Fitting a helical minibinder to a bacterial effector-binding domain

Trp109 sits on a helix in the effector-binding domain of a bacterial transcriptional regulator, its broad indole ring part of a site that mixes aromatic, aliphatic and acidic side chains. That domain is our target, and the binder is a 92-residue miniprotein that meets it with three helices. All structures and changes in binding here come from computation, not measurement.

The target sequence: MIDTPQIVQTDEQPAAVIHLVVSCAEIVEAMDSAIAEVLSTLAAQGLSPAGPCFSFHRRRPTDTFDFEVGFPVDRPLNPAGRVRMGKLPAAKVARTVYRGGYEGLGTAWGQFCAWIDAEGLNPQDCLWERYVSGPESNPDPATWRTELNRPLVP

The starting binder: SEDRERLASLVSALKALVGEVHRRMLERAEDDGEDDDELKEFIEEAAEEASDIFYEMMRLAKRTDDPESRSLLQEAQRLMLLFKMLFARFFR

Each mutant is built on, and compared with, the best design so far, called the parent sequence. Substituted residues always belong to the binder, and the residues they touch to the target.

What happens when helix 3 takes Leu82 to Glu, Phe83 to Val and Arg89 to Leu? Leu82 rests on Val28, Phe83 grazes Tyr102 and Leu105, and Arg89 bonds to Thr62's backbone and Asp63. Predicted affinity is much lower, with no reliable pose. Putting charge against valine and removing a salt bridge could both hurt.

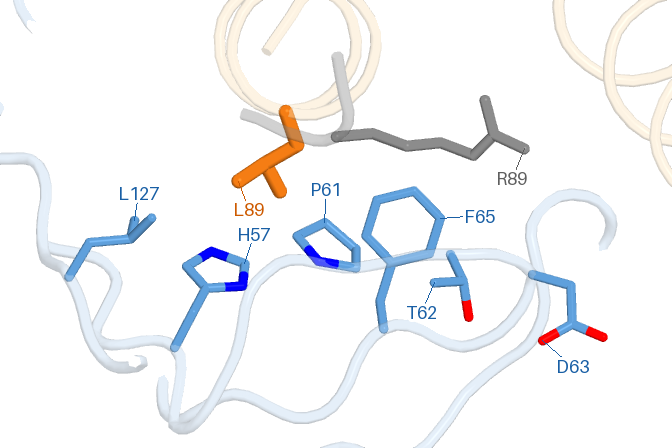
Arg89 to Leu near Pro61, Thr62 and Asp63, with the old side chain gray, the new orange and target residues blue. Each close-up shows one of several predicted models, with close polar atoms joined by dashes; some don't hold up in repeat predictions, and the text doesn't count them.

How does Phe87 to Met fare, replacing a helix 3 ring that lies against Leu105 and Gly106? Predicted affinity is lower, and the binder's placement is uncertain. A flexible chain may cover the backbone at glycine less well than a flat ring.

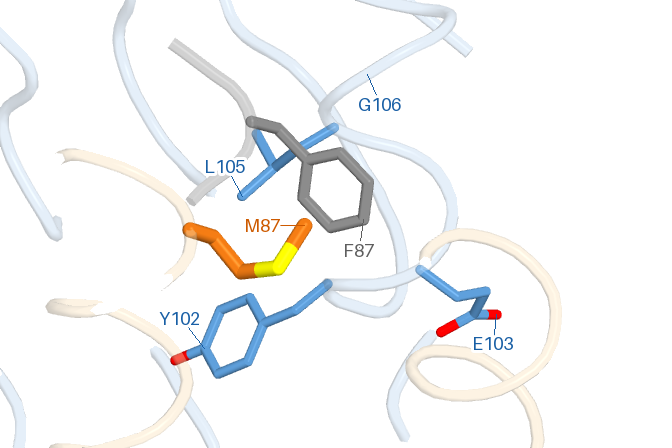
Phe87 to Met, overlaid on the parent pose beside Leu105 and Gly106.

What about Phe87 to Leu, on the same patch? Predicted affinity is much lower, again without a dependable pose. Hydrophobicity alone seems insufficient here.

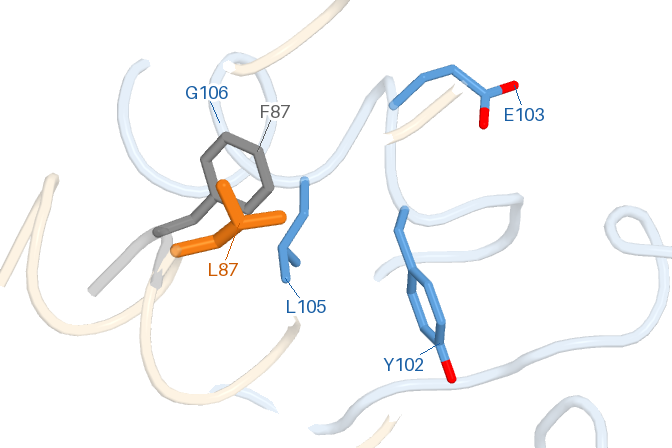
Phe87 to Leu near Tyr102, Leu105 and Gly106.

What comes of His22 to Gln, Arg78 to Glu and Phe87 to Thr? Besides that ring, these replace a helix 1 contact with Ala25 and a helix 3 salt bridge to Asp32. The mutant has much lower predicted affinity and no clear pose. Losing the ring and pointing acid at acid are both plausible causes.

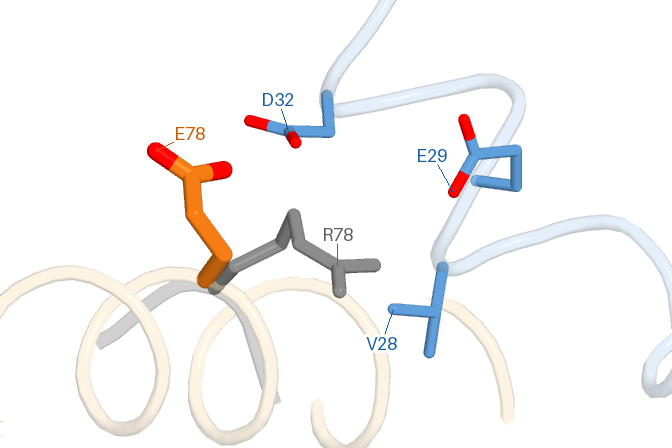
Arg78 to Glu, overlaid on the parent pose near Glu29 and Asp32.

What does Ala88 to Leu do, where helix 3 touches Pro61? Predicted affinity is much higher, and this becomes the parent sequence. Leucine keeps Pro61, reaches His57, Trp109, Leu127 and Glu129, and hydrogen-bonds through its backbone to Arg60. It appears to fill a pocket that alanine's methyl group leaves mostly empty.

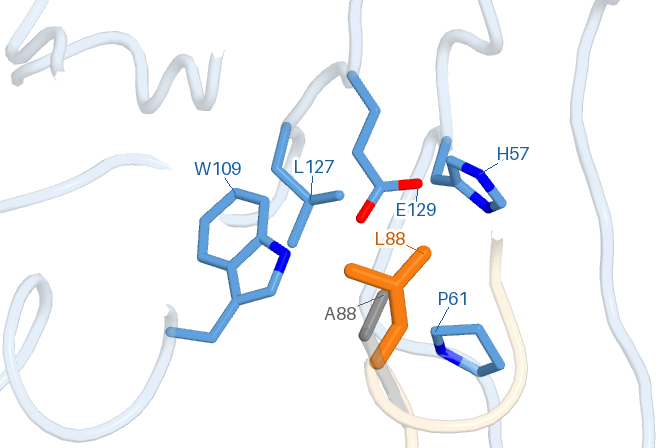
Ala88 to Leu among His57, Pro61, Trp109 and Leu127.

What follows from His22 to Trp, Met25 to Phe and Leu88 to Arg? The first two both touch Cys24 from helix 1, while Leu88 occupies the pocket. Predicted affinity falls far lower, with no trustworthy pose. Burying arginine is probably costly, though the larger rings may also crowd the interface.

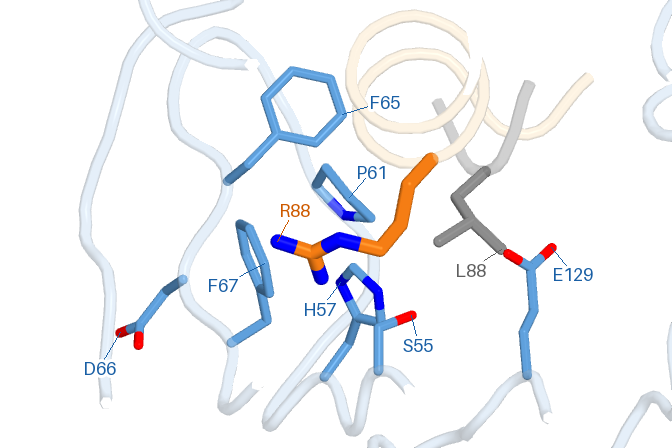
Leu88 to Arg, overlaid on the parent pose near His57, Phe65 and Glu129.

How do Leu79 to His, Phe83 to Met and Leu88 to Val work together? Leu79 skims Val28, Phe83 meets Tyr102, and Leu88 reaches Trp109. Predicted affinity is much lower. His79 grazes Asp32, Met83 has no steady partner, and Val88 keeps only Pro61 and Glu129. Valine may be too short, although its effect is not isolated.

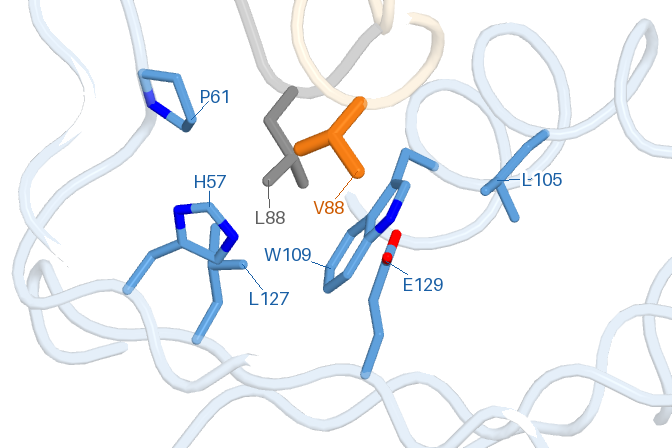
Leu88 to Val near Pro61, Trp109 and Glu129.

What about Met25 to Leu, Leu26 to Lys and Arg92 to Asn? Met25 touches Cys24, Leu26 has no lasting contact, and the terminal Arg92 brushes Arg60. Predicted affinity is higher, so all three enter the parent sequence. Leu25 keeps Cys24, Lys26 stays free, and Asn92 skims Gly110, while the binder's Arg78 gains a salt bridge to Glu29. Removing a positive charge near Arg60 might help, but no single substitution can take the credit.

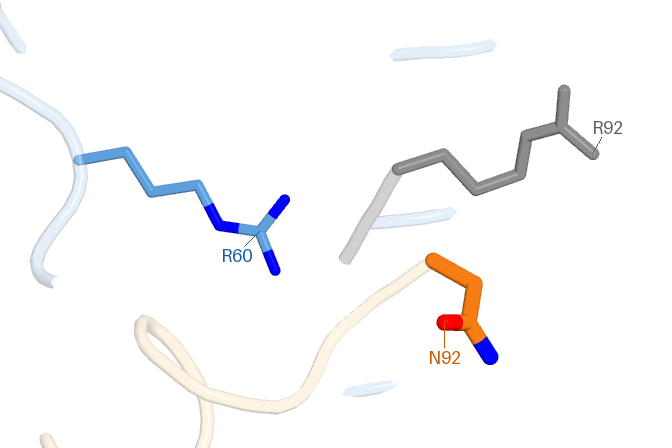
Arg92 to Asn beside the target's Arg60.

What is the effect of Ala47 to Tyr, Ser51 to Val and Arg78 to Lys? On helix 2, Ala47 meets Glu103 and Ser51 meets Pro141, while Arg78 on helix 3 pairs with Glu29 and Asp32. The result is much lower predicted affinity. Tyr47 hydrogen-bonds to Tyr102's backbone, but Val51 and Lys78 make only glancing contacts. Added bulk and the lost salt bridges may both matter.

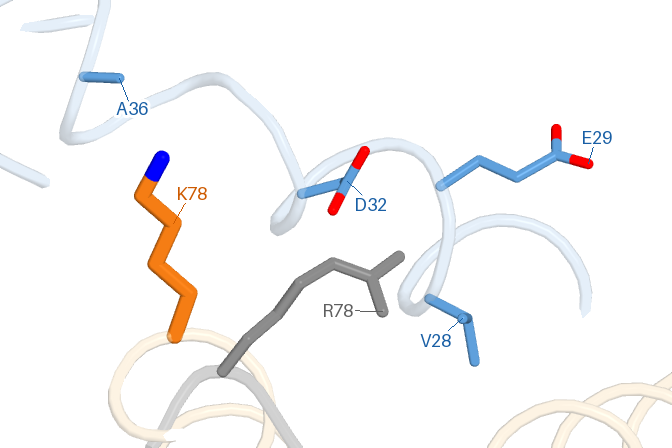
Arg78 to Lys near Glu29, Asp32 and Ala36.

How does the binder respond to Lys40 to Ser, Ala47 to Arg and Leu88 to Phe? The old residues touch Gly106, Glu103 and the Trp109 pocket, respectively. Predicted affinity is far lower, and the pose is unresolved. Either enlarged side chain could exceed the available space.

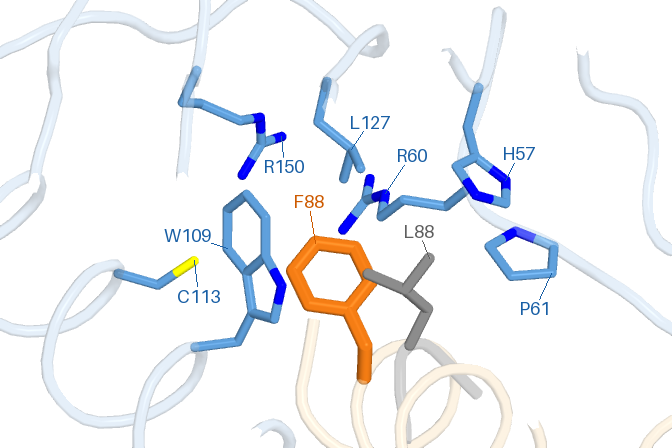
Leu88 to Phe near His57, Trp109 and Leu127.

What does Ala47 to Tyr do alone, opposite Glu103? Predicted affinity is much lower. Tyrosine contacts Tyr102 and Glu103 and makes the backbone hydrogen bond again, but the binder shifts, and its Lys40 and Glu48 lose their contacts. The ring seems to fit only by displacing helix 2.

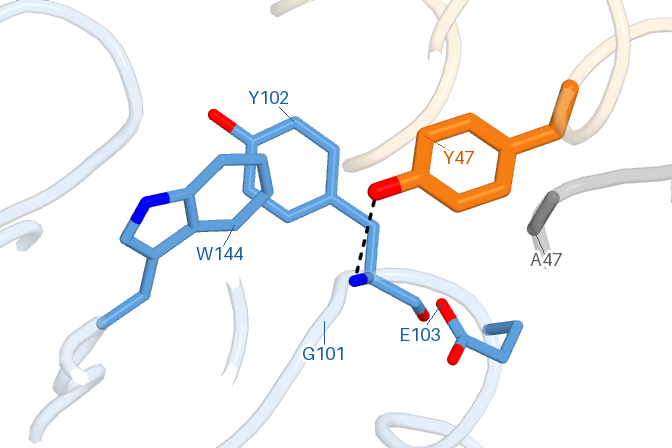
Ala47 to Tyr beside Tyr102 and Glu103.

What happens with Glu48 to Ile, Arg78 to Tyr and Asn92 to Leu? Glu48 lies against the like-charged Glu103, Arg78 holds two salt bridges, and Asn92 skims Gly110. Predicted affinity comes out much lower. Ile48 keeps Glu103, Tyr78 moves to Ile35, and Leu92 reaches Arg60 and Trp109. The lost salt bridges may outweigh the new packing and any relief of repulsion.

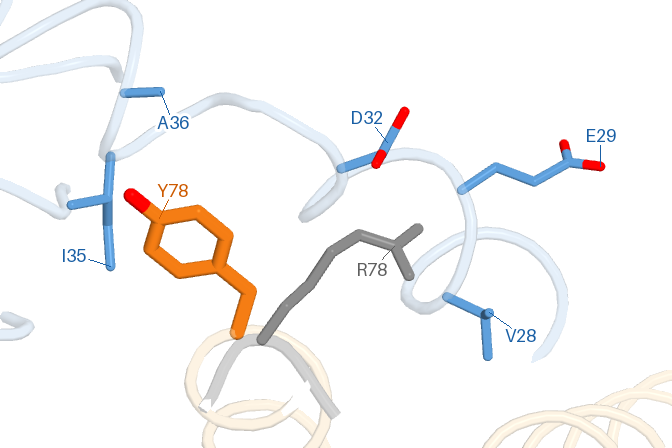
Arg78 to Tyr near Glu29, Asp32 and Ile35.

Does Glu44 to Ala matter, when this helix 2 glutamate only brushes Glu103 and Thr107? It does: predicted affinity is lower. Alanine has no steady contact, and the binder's Lys40 and Ser51 lose their packing. The glutamate's own contacts do not explain the drop.

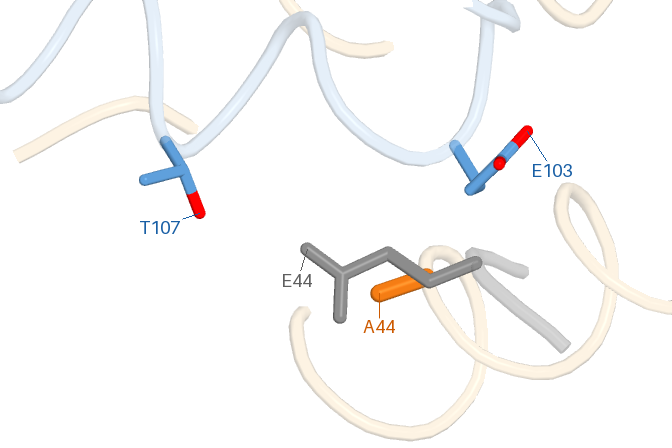
Glu44 to Ala near Glu103 and Thr107.

What about Glu44 to Lys, Tyr55 to Thr and Asn92 to Tyr? Tyr55, on helix 2, rests on Pro139 and Asp140, while the others touch the target lightly. Predicted affinity is much lower. Tyr92 engages Arg60, Trp109, Cys113 and Arg150, but Lys44 finds no partner and Thr55 hardly reaches the Pro139 loop. Gains at the tail apparently cannot offset losses along helix 2.

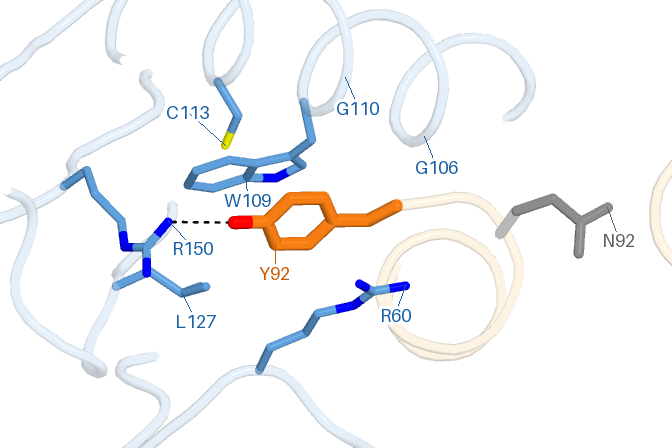
Asn92 to Tyr near Arg60, Trp109 and Arg150, with the parent overlaid on the mutant's pose.

How does His22 to Arg fare, where helix 1 meets Ala25? Predicted affinity is about the same, and the parent sequence stays. Arginine bonds to Ala25's backbone, touches Val28 and pairs with Glu29, while the binder's Arg78 loses those last two contacts. One arginine seems simply to take over from another.

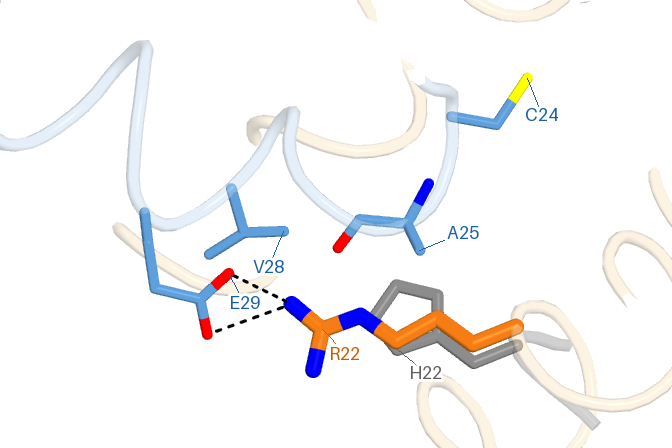
His22 to Arg near Ala25, Val28 and Glu29.

And Leu25 to Ile, against Cys24? Predicted affinity is essentially unchanged, so leucine remains. Isoleucine keeps the contact, suggesting that either branching pattern fits, although the binder's Arg78 loses its bridge to Glu29.

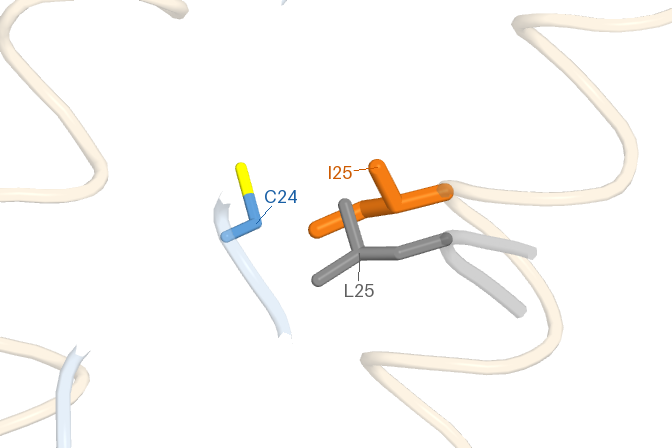
Leu25 to Ile beside Cys24.

What does Ala47 to Leu do at the Glu103 contact? It gives much lower predicted affinity. Leucine only grazes Glu103, and the binder's Lys40 and Ser51 come away from Gly106 and Pro141. As with tyrosine, extra bulk probably keeps helix 2 from seating.

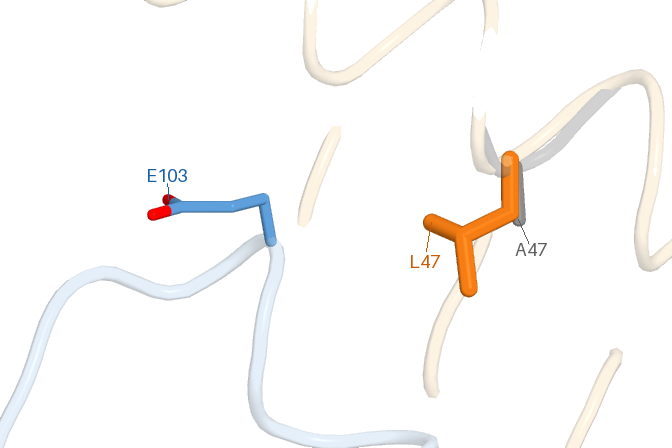
Ala47 to Leu beside Glu103, with the parent overlaid on the mutant's pose.

What results from Gln77 to Ala, Lys84 to Phe and Asn92 to Ser? On helix 3, Gln77 brushes Pro135 and Glu136, and Lys84 lies against Tyr102 and Tyr131; Asn92 skims Gly110. Predicted affinity is much lower. Ala77 meets Pro135, Phe84 keeps both tyrosines and adds Leu105, and Ser92 still skims Gly110. These contacts offer no clear explanation, though packing lost at the binder's Lys40, Ser51 and Arg78 suggests a disturbed fit.

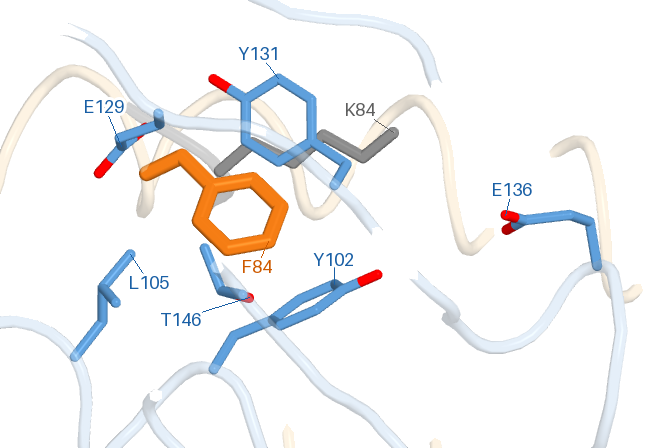
Lys84 to Phe near Tyr102, Leu105 and Tyr131.

The best design carries Met25 to Leu, Leu26 to Lys, Ala88 to Leu and Arg92 to Asn. Its interface is confidently modelled, and its predicted affinity is much higher than the starting binder's.

Its sequence: SEDRERLASLVSALKALVGEVHRRLKERAEDDGEDDDELKEFIEEAAEEASDIFYEMMRLAKRTDDPESRSLLQEAQRLMLLFKMLFLRFFN

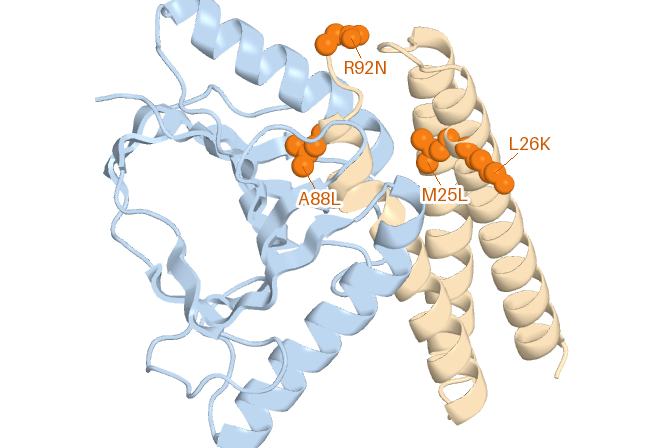
The final complex, with the target pale blue, the binder pale orange and side chains that differ from the start as orange spheres.

The predictions favor a binder anchored by helix 3, with leucine at position 88 in the target's Trp109 pocket and phenylalanine at 87 over Leu105 and Gly106. Arginine at 78, facing the target's Glu29 and Asp32, also looks useful, though it changes only in combined mutants. The binder's Met85 and Phe91 add broad hydrophobic contacts, and its Arg89 pairs with the target's Asp63. On helix 2, the predictions prefer a small alanine at 47 and glutamate at 44, while helix 1 accepts histidine or arginine at 22 and leucine or isoleucine at 25. They disfavor bulk at 47, losing the ring at 87, and combinations that put a charged, shorter or aromatic residue at 88 or gain tail contacts at the expense of the helices.